# Shaping a minibinder for a 3-hydroxylacyl-ACP dehydratase

The target is a 3-hydroxylacyl-ACP dehydratase from Pseudonocardiaceae, or possibly one domain of it. Its binding site spans the N-terminus, a helical stretch and neighboring strands, mixing hydrophobic and charged side chains.

Target sequence: MSFYLVDRIDSLIPGQSVLARKSLSGNEDYWRWDGGSAHLPAELLLESLCQAGSWLVLASTDFGRRAALLSVDEVDCPGTARAGDVLRIHGSVESLGERTAALSGVVSVRGTPVLAARGILCALVPAARLEDPAHTMRRYEALCGRERST

Starting binder, a helical protein of 66 residues: MDIFELLKEIKKEFGEDLIELAEFSLEDIIKGLLNIRKKYSPEEREEKYREYKEELFEKMRKILGR

Computed backbone of the complex, before any changes:
Amino acid sequence: MSFYLVDRIDSLIPGQSVLARKSLSGNEDYWRWDGGSAHLPAELLLESLCQAGSWLVLASTDFGRRAALLSVDEVDCPGTARAGDVLRIHGSVESLGERTAALSGVVSVRGTPVLAARGILCALVPAARLEDPAHTMRRYEALCGRERST
Amino acid sequence: MDIFELLKEIKKEFGEDLIELAEFSLEDIIKGLLNIRKKYSPEEREEKYREYKEELFEKMRKILGR
């Protein structure tokens, strides 16, 4: 099972930032992990930020490299998200090197942070190693609301 | 155990070699932790988390040749 925790990229400035979103329907399998917990696991809040961050890195490297999380310096979970909420996922580039990147970000619900992370160290992995670049580009365009003829 | 505690332990154990472990996806690690939470009672989970961490670290050491 794969997690799909970004529904849309609302804006993305290569080398700088991404704003993405995820609508939480409540029908997903992961809502049942803690005996019917009413809240999205904090692990999935982190994963949503990392997925948005990977799109930011992809777009910032001409789709040549993808981010793989190595470590996080600081994480704060000041709130919770539940079914019916929309995650607003904001990621930023702290640095972008040849082999690594550092990101930070905030996930919010209705303007209130539910997760904040700093010093997200990522390896830059060749994107073609993980997925066909044409598929990755099509997925990116779909998330941005750009449609393409088949 | 949660993903934040596990990530700290990985950094502590493998810090200088972390970049060589990029093939271990965060998503797969999260799946492992959530599956333990789903499958086992609160009383059983601590042992299962420890077993999972030990298995994960052994795979990581194997990749590093150490």
């Amino acid at each position: 099972m794969s997690f799909y925790l970004v529904d849309r990229i609302d804006s993305l400035i290569p080398g700088q930032s991404v704003l993405a979103r995820k609508s939480l329907s409540g029908n997903e399998d992961y809502w049942r992990w803690d005996g019917g917990s009413a809240h999205l696991p904090a692990e999935l809040l982190l994963e949503s930020l990392c997925q948005a961050g990977s799109w930011l890195v992809l777009a910032s490297t001409d789709f040549g490299r993808r981010a793989a999380l190595l470590s996080v310096d600081e994480v704060d979970c000041p709130g919770t998200a539940r079914a019916g909420d929309v995650l607003r996922i904001h990621g930023s580039v702290e640095s972008l090197g040849e082999r690594t990147a550092a990101l930070s970000g905030v996930v919010s619900v209705r303007g209130t942070p539910v997760l904040a992370a700093r010093g997200i160290l990522c390896a830059l992995v060749p994107a073609a190693r993980l997925e066909d670049p044409a598929h990755t580009m099509r997925r990116y365009e779909a998330l941005c609301g750009r449609e393409r003829s088949t | 155990m949660d993903i934040f505690e596990l990530l700290k332990e990985i950094k502590k154990e493998f810090g200088e070699d972390l970049i060589e472990l990029a093939e271990f996806s965060l998503e797969d690690i999260i799946k492992g932790l959530l599956n333990i939470r789903k499958k086992y009672s609160p009383e059983e989970r601590e042992e299962k988390y420890r077993e999972y961490k030990e298995e994960l670290f052994e795979k990581m050491r194997k990749i590093l040749g150490r």

None of these binders has been made or assayed, so every structure and effect on binding is a prediction. Each variant is built on and compared with the baseline, the best design up to that point.

## Helix 2 and the target's N-terminus

What happens when the binder takes L18P in the loop after helix 1 and E27D in helix 2?

The pair is predicted to be very harmful. Pro18 still touches the target's Leu70 and adds Leu121, but the shorter Asp27 loses Glu27's packing on target Ser2 and Phe3 and its hydrogen bond to the Phe3 backbone. Binder Glu20 also loses its salt bridge to target Arg99, perhaps because proline constrains the loop.

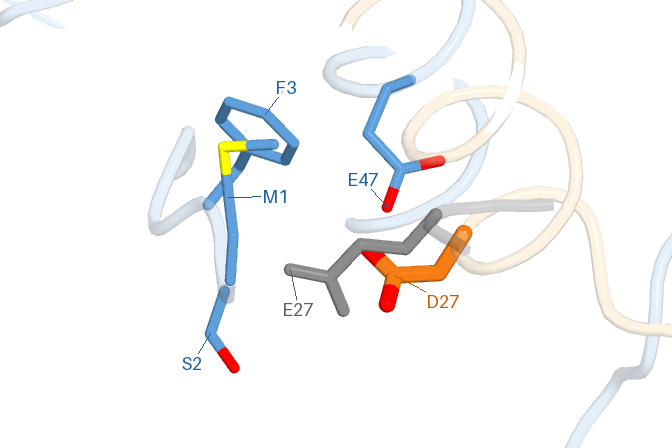
E27D is shown near target Met1, Ser2, Phe3 and Glu47, with the old side chain gray, the new one orange and target residues blue. In every panel, a dashed line is a polar contact in that particular model; only those that persist from model to model count as bonds in the text.

How does the binder fare with K31S and R37E, both in helix 2?

This variant is favored by the calculation and becomes the baseline. Like Lys31, Ser31 hydrogen-bonds to the backbone of target Met1 and packs on Phe3. The charge reversal at 37 trades a salt bridge with target Glu43 for one with Arg32, and binder Lys38 gains a hydrogen bond to the backbone of target Asp29. These new polar links may outweigh some lost packing by binder Leu26 and Leu34.

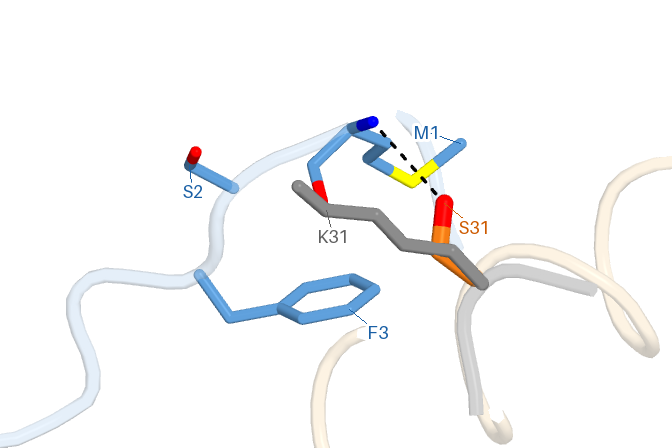
K31S is shown with target Met1, Ser2 and Phe3.

What if S31K restores the lysine while E58S changes helix 3?

The calculation disfavors the combination. Lys31 keeps serine's contacts and adds packing on target Met1, while neither residue at 58 has a steady target contact. The binder's Glu20 loses its salt bridge to target Arg99, but the local contacts do not explain the decline.

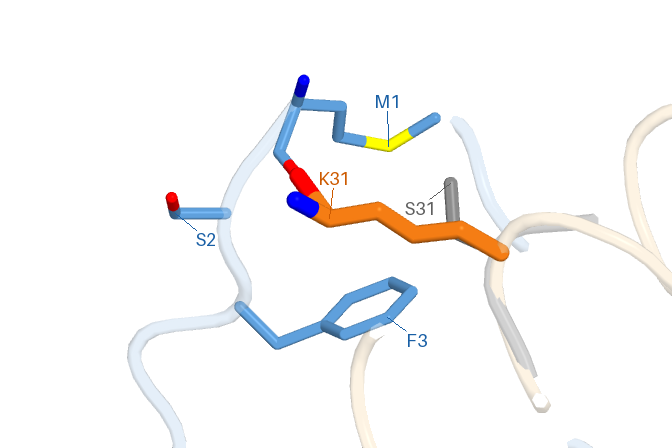
S31K is shown beside target Met1, Ser2 and Phe3.

## Helices 1 and 2 along the target's helical stretch

What comes of F4Y in helix 1 together with L34M in helix 2?

The result is predicted to be harmful. Binder Phe4 packs against the target's Ala42, Leu46, Val75 and Cys77. Tyrosine hydrogen-bonds to the Ala42 backbone but packs only on Leu46 and Val75, suggesting that a hydroxyl fits this nonpolar patch poorly. Met34 keeps leucine's contact with target Phe3 and adds Tyr30.

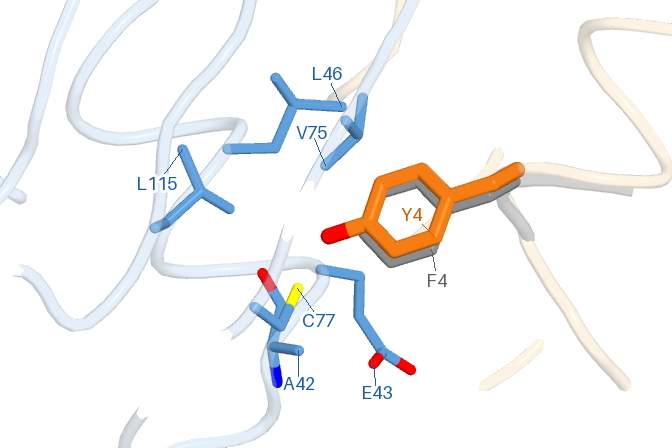
F4Y is shown among target Ala42, Leu46, Val75 and Cys77.

How do two asparagines in helix 2, E27N and L34N, perform?

They are strongly disfavored by the calculation. Asn27 keeps the hydrogen bond to the backbone of target Phe3 and replaces a like-charge encounter with Glu47 by another hydrogen bond. Asn34, however, gives up leucine's packing on Phe3 and only grazes target Asp29. That lost hydrophobic contact is a plausible cause, though the mutations are not separated.

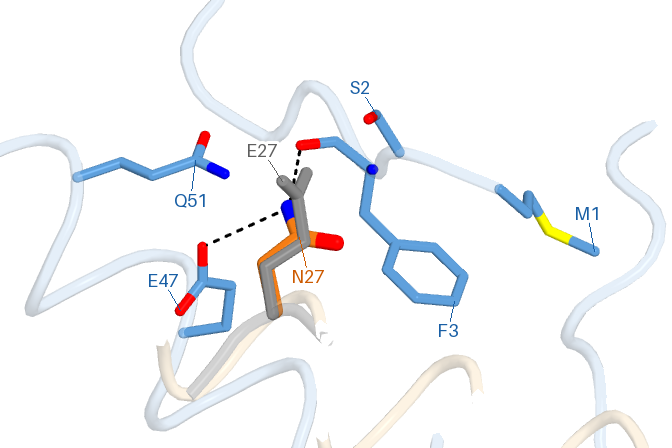
E27N is shown with target Ser2, Phe3 and Glu47.

What is the effect of introducing charges through F4R and L26E?

The predicted effect is severely harmful. Of Phe4's target partners, Arg4 retains only Val75. In helix 2, Glu26 loses leucine's packing on target Leu46 and, although it touches Leu69, puts a negative charge beside Glu47. Both mutations probably pay for bringing charge onto a largely hydrophobic surface.

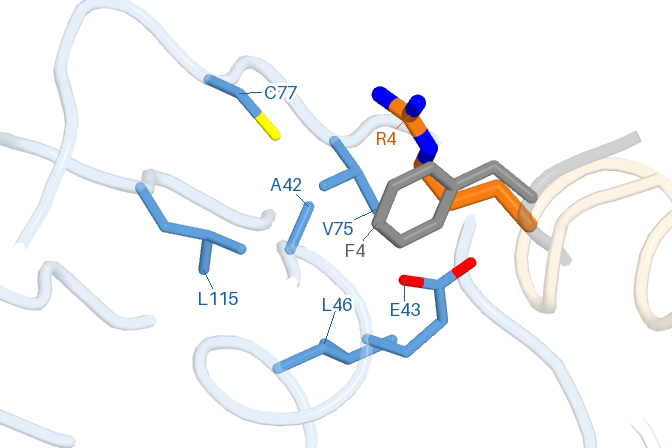
F4R is shown against target Ala42, Leu46, Val75 and Cys77.

## The binder's loop and the target's strands

How does the loop respond to I19M and E20D?

This pair is disfavored by the calculation. Met19 preserves isoleucine's packing on target Arg99 and Thr100 and also reaches Ala123. Asp20 loses Glu20's salt bridge with Arg99 and finds no steady partner. Aspartate has the same charge but is one carbon shorter, so reach may matter here.

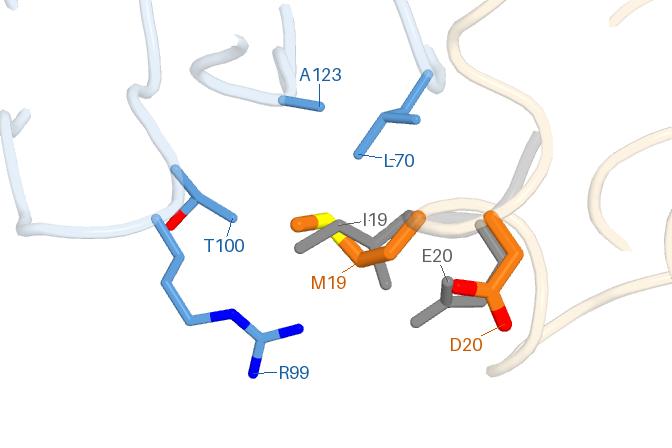
I19M and E20D are shown with target Leu70, Arg99, Thr100 and Ala123.

What about L18V in the loop, paired with N35Q in helix 2?

These mutations are predicted to be harmful together. Val18 rests on target Leu70 as leucine does, and Gln35, like asparagine, only brushes target Met1. Binder Ile30 loses contact with target Leu44 while binder Leu26 gains packing, leaving no clear explanation.

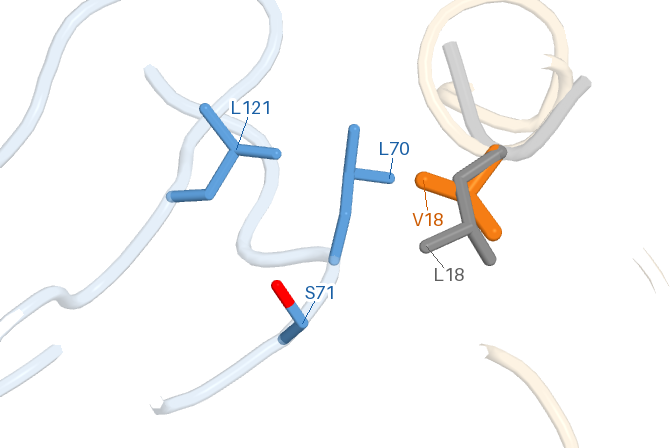
L18V is shown near target Leu70, Ser71 and Leu121.

## The middle of helix 2 and its surroundings

Where do the adjacent mutations L26R and E27L lead?

They lead to a variant that the calculation strongly disfavors. Arg26 touches target Leu69 but loses leucine's packing on Leu46 and Glu47. Leu27 packs on target Phe3 and Glu47, yet its side chain cannot hydrogen-bond. Binder Ile30 also loses target Phe3 and Leu44, and a new salt bridge from binder Glu23 to target Arg129 accompanies the loss of the one from Glu20 to Arg99. Disrupted hydrophobic packing may be the main cost.

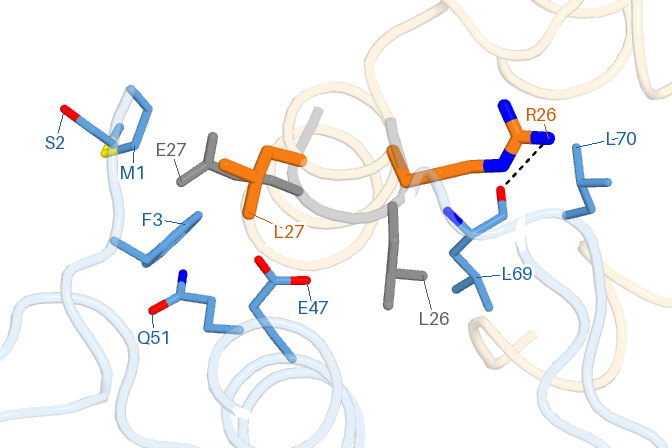
L26R and E27L are shown with target Phe3, Glu47 and Leu69.

What follows from I29K in helix 2 combined with E58S in helix 3?

The combination is predicted to be helpful and is carried forward as the baseline. Neither position contacts the target steadily, before or after. Binder Leu26 gains packing on target Cys50 and Leu69, while binder Ile30 loses Leu44. Similar shifts occur with L18V and N35Q, so they do not explain the gain, which may come indirectly through the binder's fold or charge.

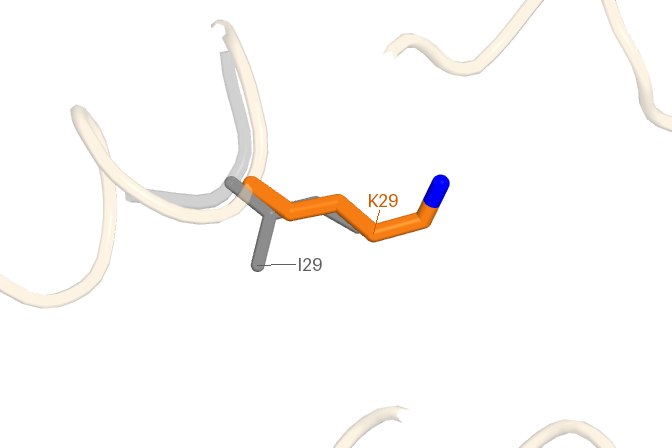
I29K is shown with no target residue close enough to draw.

How do E27Q and S31V in helix 2 compare with this baseline?

They are predicted to be harmless, with no clear gain, so the baseline stays. Gln27 keeps the hydrogen bond to the backbone of target Phe3, adds packing on Ser2 and removes the negative charge near Glu47. Val31 packs on target Met1 and Phe3 but lacks Ser31's hydrogen bond to Met1. The effects may cancel, or both may be small.

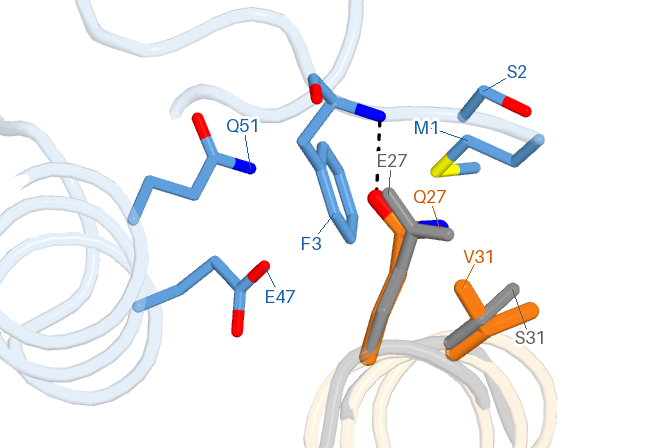
E27Q and S31V are shown beside target Met1, Ser2, Phe3 and Glu47.

What do two tyrosines, L18Y and E27Y, do?

The calculation disfavors them heavily. Tyr18 simply maintains the contact with target Leu70. Tyr27 packs on target Phe3, Leu44 and Glu47 but loses the backbone hydrogen bond. Elsewhere, binder Phe4, Ile19 and Glu20 lose their contacts with target Ala42, Thr100 and Arg99, respectively, suggesting that the bulky rings nudge the binder out of place.

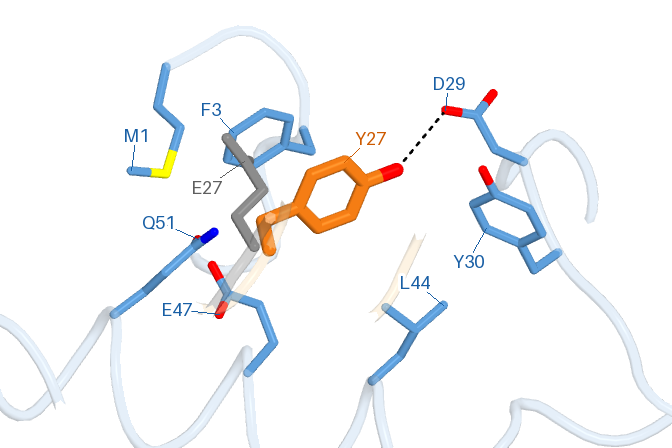
E27Y is shown among target Phe3, Leu44 and Glu47.

How does E27D behave alongside P42R in helix 3?

This pairing is predicted to be harmless, leaving the baseline in place. Asp27 packs on target Phe3 and remains near Glu47, but loses the backbone hydrogen bond. Binder position 42 has no steady target contact either way. Unless Arg42 compensates indirectly, that hydrogen bond seems dispensable, which casts suspicion on proline in the earlier L18P variant.

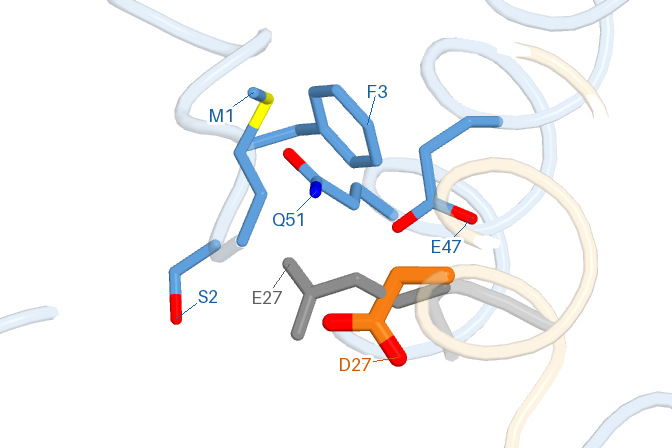
E27D is shown near target Ser2, Phe3 and Glu47.

And if E27D is paired with I30V, one helical turn away?

That variant is predicted to be very harmful. Asp27 again loses the hydrogen bond, while Val30 keeps isoleucine's contacts with target Phe3 and Glu43 and adds Leu44. The contacts do not account for so large a drop. Since E27D is tolerated with P42R, the smaller residue at 30 is the likelier cause, alone or together with Asp27.

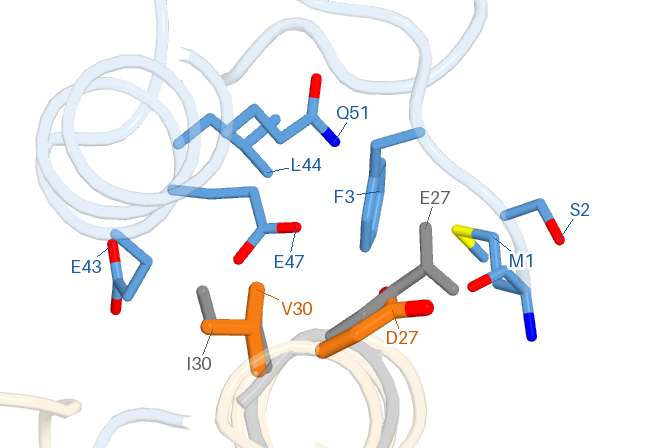
E27D and I30V are shown with target Phe3, Glu43, Leu44 and Glu47.

## Where helices 1 and 2 meet the target

What results from shrinking one leucine with L7V and enlarging another with L26F?

The exchange is disfavored by the calculation. Val7 keeps target Leu69 and adds Ser71, and Phe26 touches the same target residues as Leu26: Leu46, Glu47, Cys50 and Leu69. Binder Ser31 loses its packing on target Phe3. With most partners preserved, the problem may be shape, though the contacts leave this open.

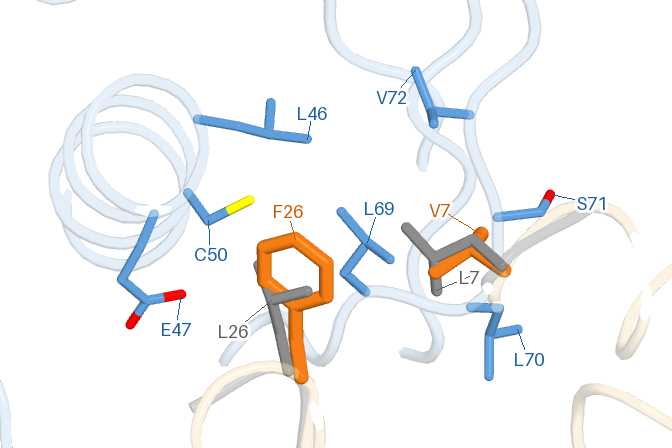
L26F and L7V are shown with target Leu46, Cys50, Leu69 and Ser71.

What happens with F4L in helix 1 and I30K in helix 2?

The pair is predicted to be severely harmful, and the binder adopts a different pose. Leu4 has no steady target contact. Lys30 leaves isoleucine's partners, target Phe3 and Glu43, to pack on Leu130 and hydrogen-bond to the Arg129 backbone. Altering two hydrophobic contacts at once probably removes too much support for the original pose.

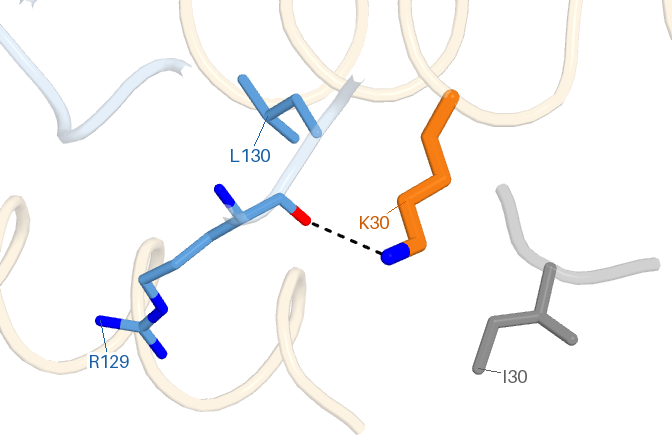
I30K is shown near target Arg129 and Leu130, with the old binder overlaid on the new pose.

## What the target asks of a binder

The best design carries K31S, R37E, I29K and E58S. The calculation favors it strongly over the start and models its interface with confidence.

Its sequence is: MDIFELLKEIKKEFGEDLIELAEFSLEDKISGLLNIEKKYSPEEREEKYREYKEELFSKMRKILGR

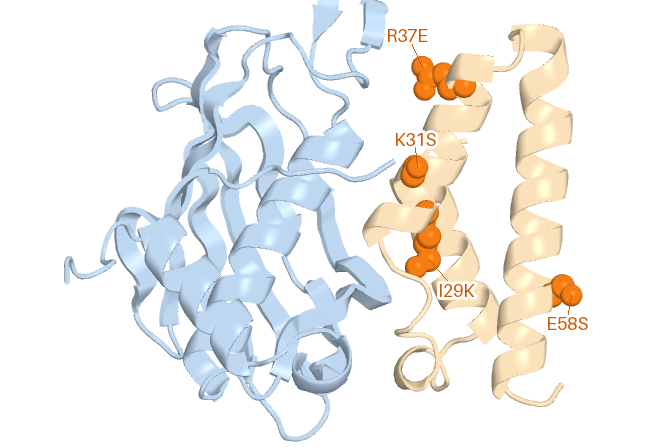
The whole complex shows the target in pale blue and the binder in pale orange, with side chains that differ from the start as orange spheres.

Because the mutations come in pairs, single-position preferences are inferences. The predictions favor a hydrophobic center: binder Phe4 on target Ala42, Leu46, Val75 and Cys77; binder Leu7 and Leu26 around target Leu69; binder Leu18 on target Leu70; and binder Ile30 on target Phe3.

Around that center, they favor binder Lys11, Glu20 and Glu37 forming salt bridges with target Asp73, Arg99 and Arg32, respectively, although Lys11 is never varied. Near the target's N-terminus, binder position 27 can hold glutamate, glutamine or, in one context, aspartate, and position 31 accommodates serine or valine. Lys29 and Ser58 are favored together without steady target contacts.

The predictions argue against charge at binder positions 4, 26 and 30, resizing the central hydrophobic side chains, shortening Glu20, and proline or tyrosine at 18. Extra contacts alone do not make a design better in these models, which favor preserving the hydrophobic fit and matching charges at its rim.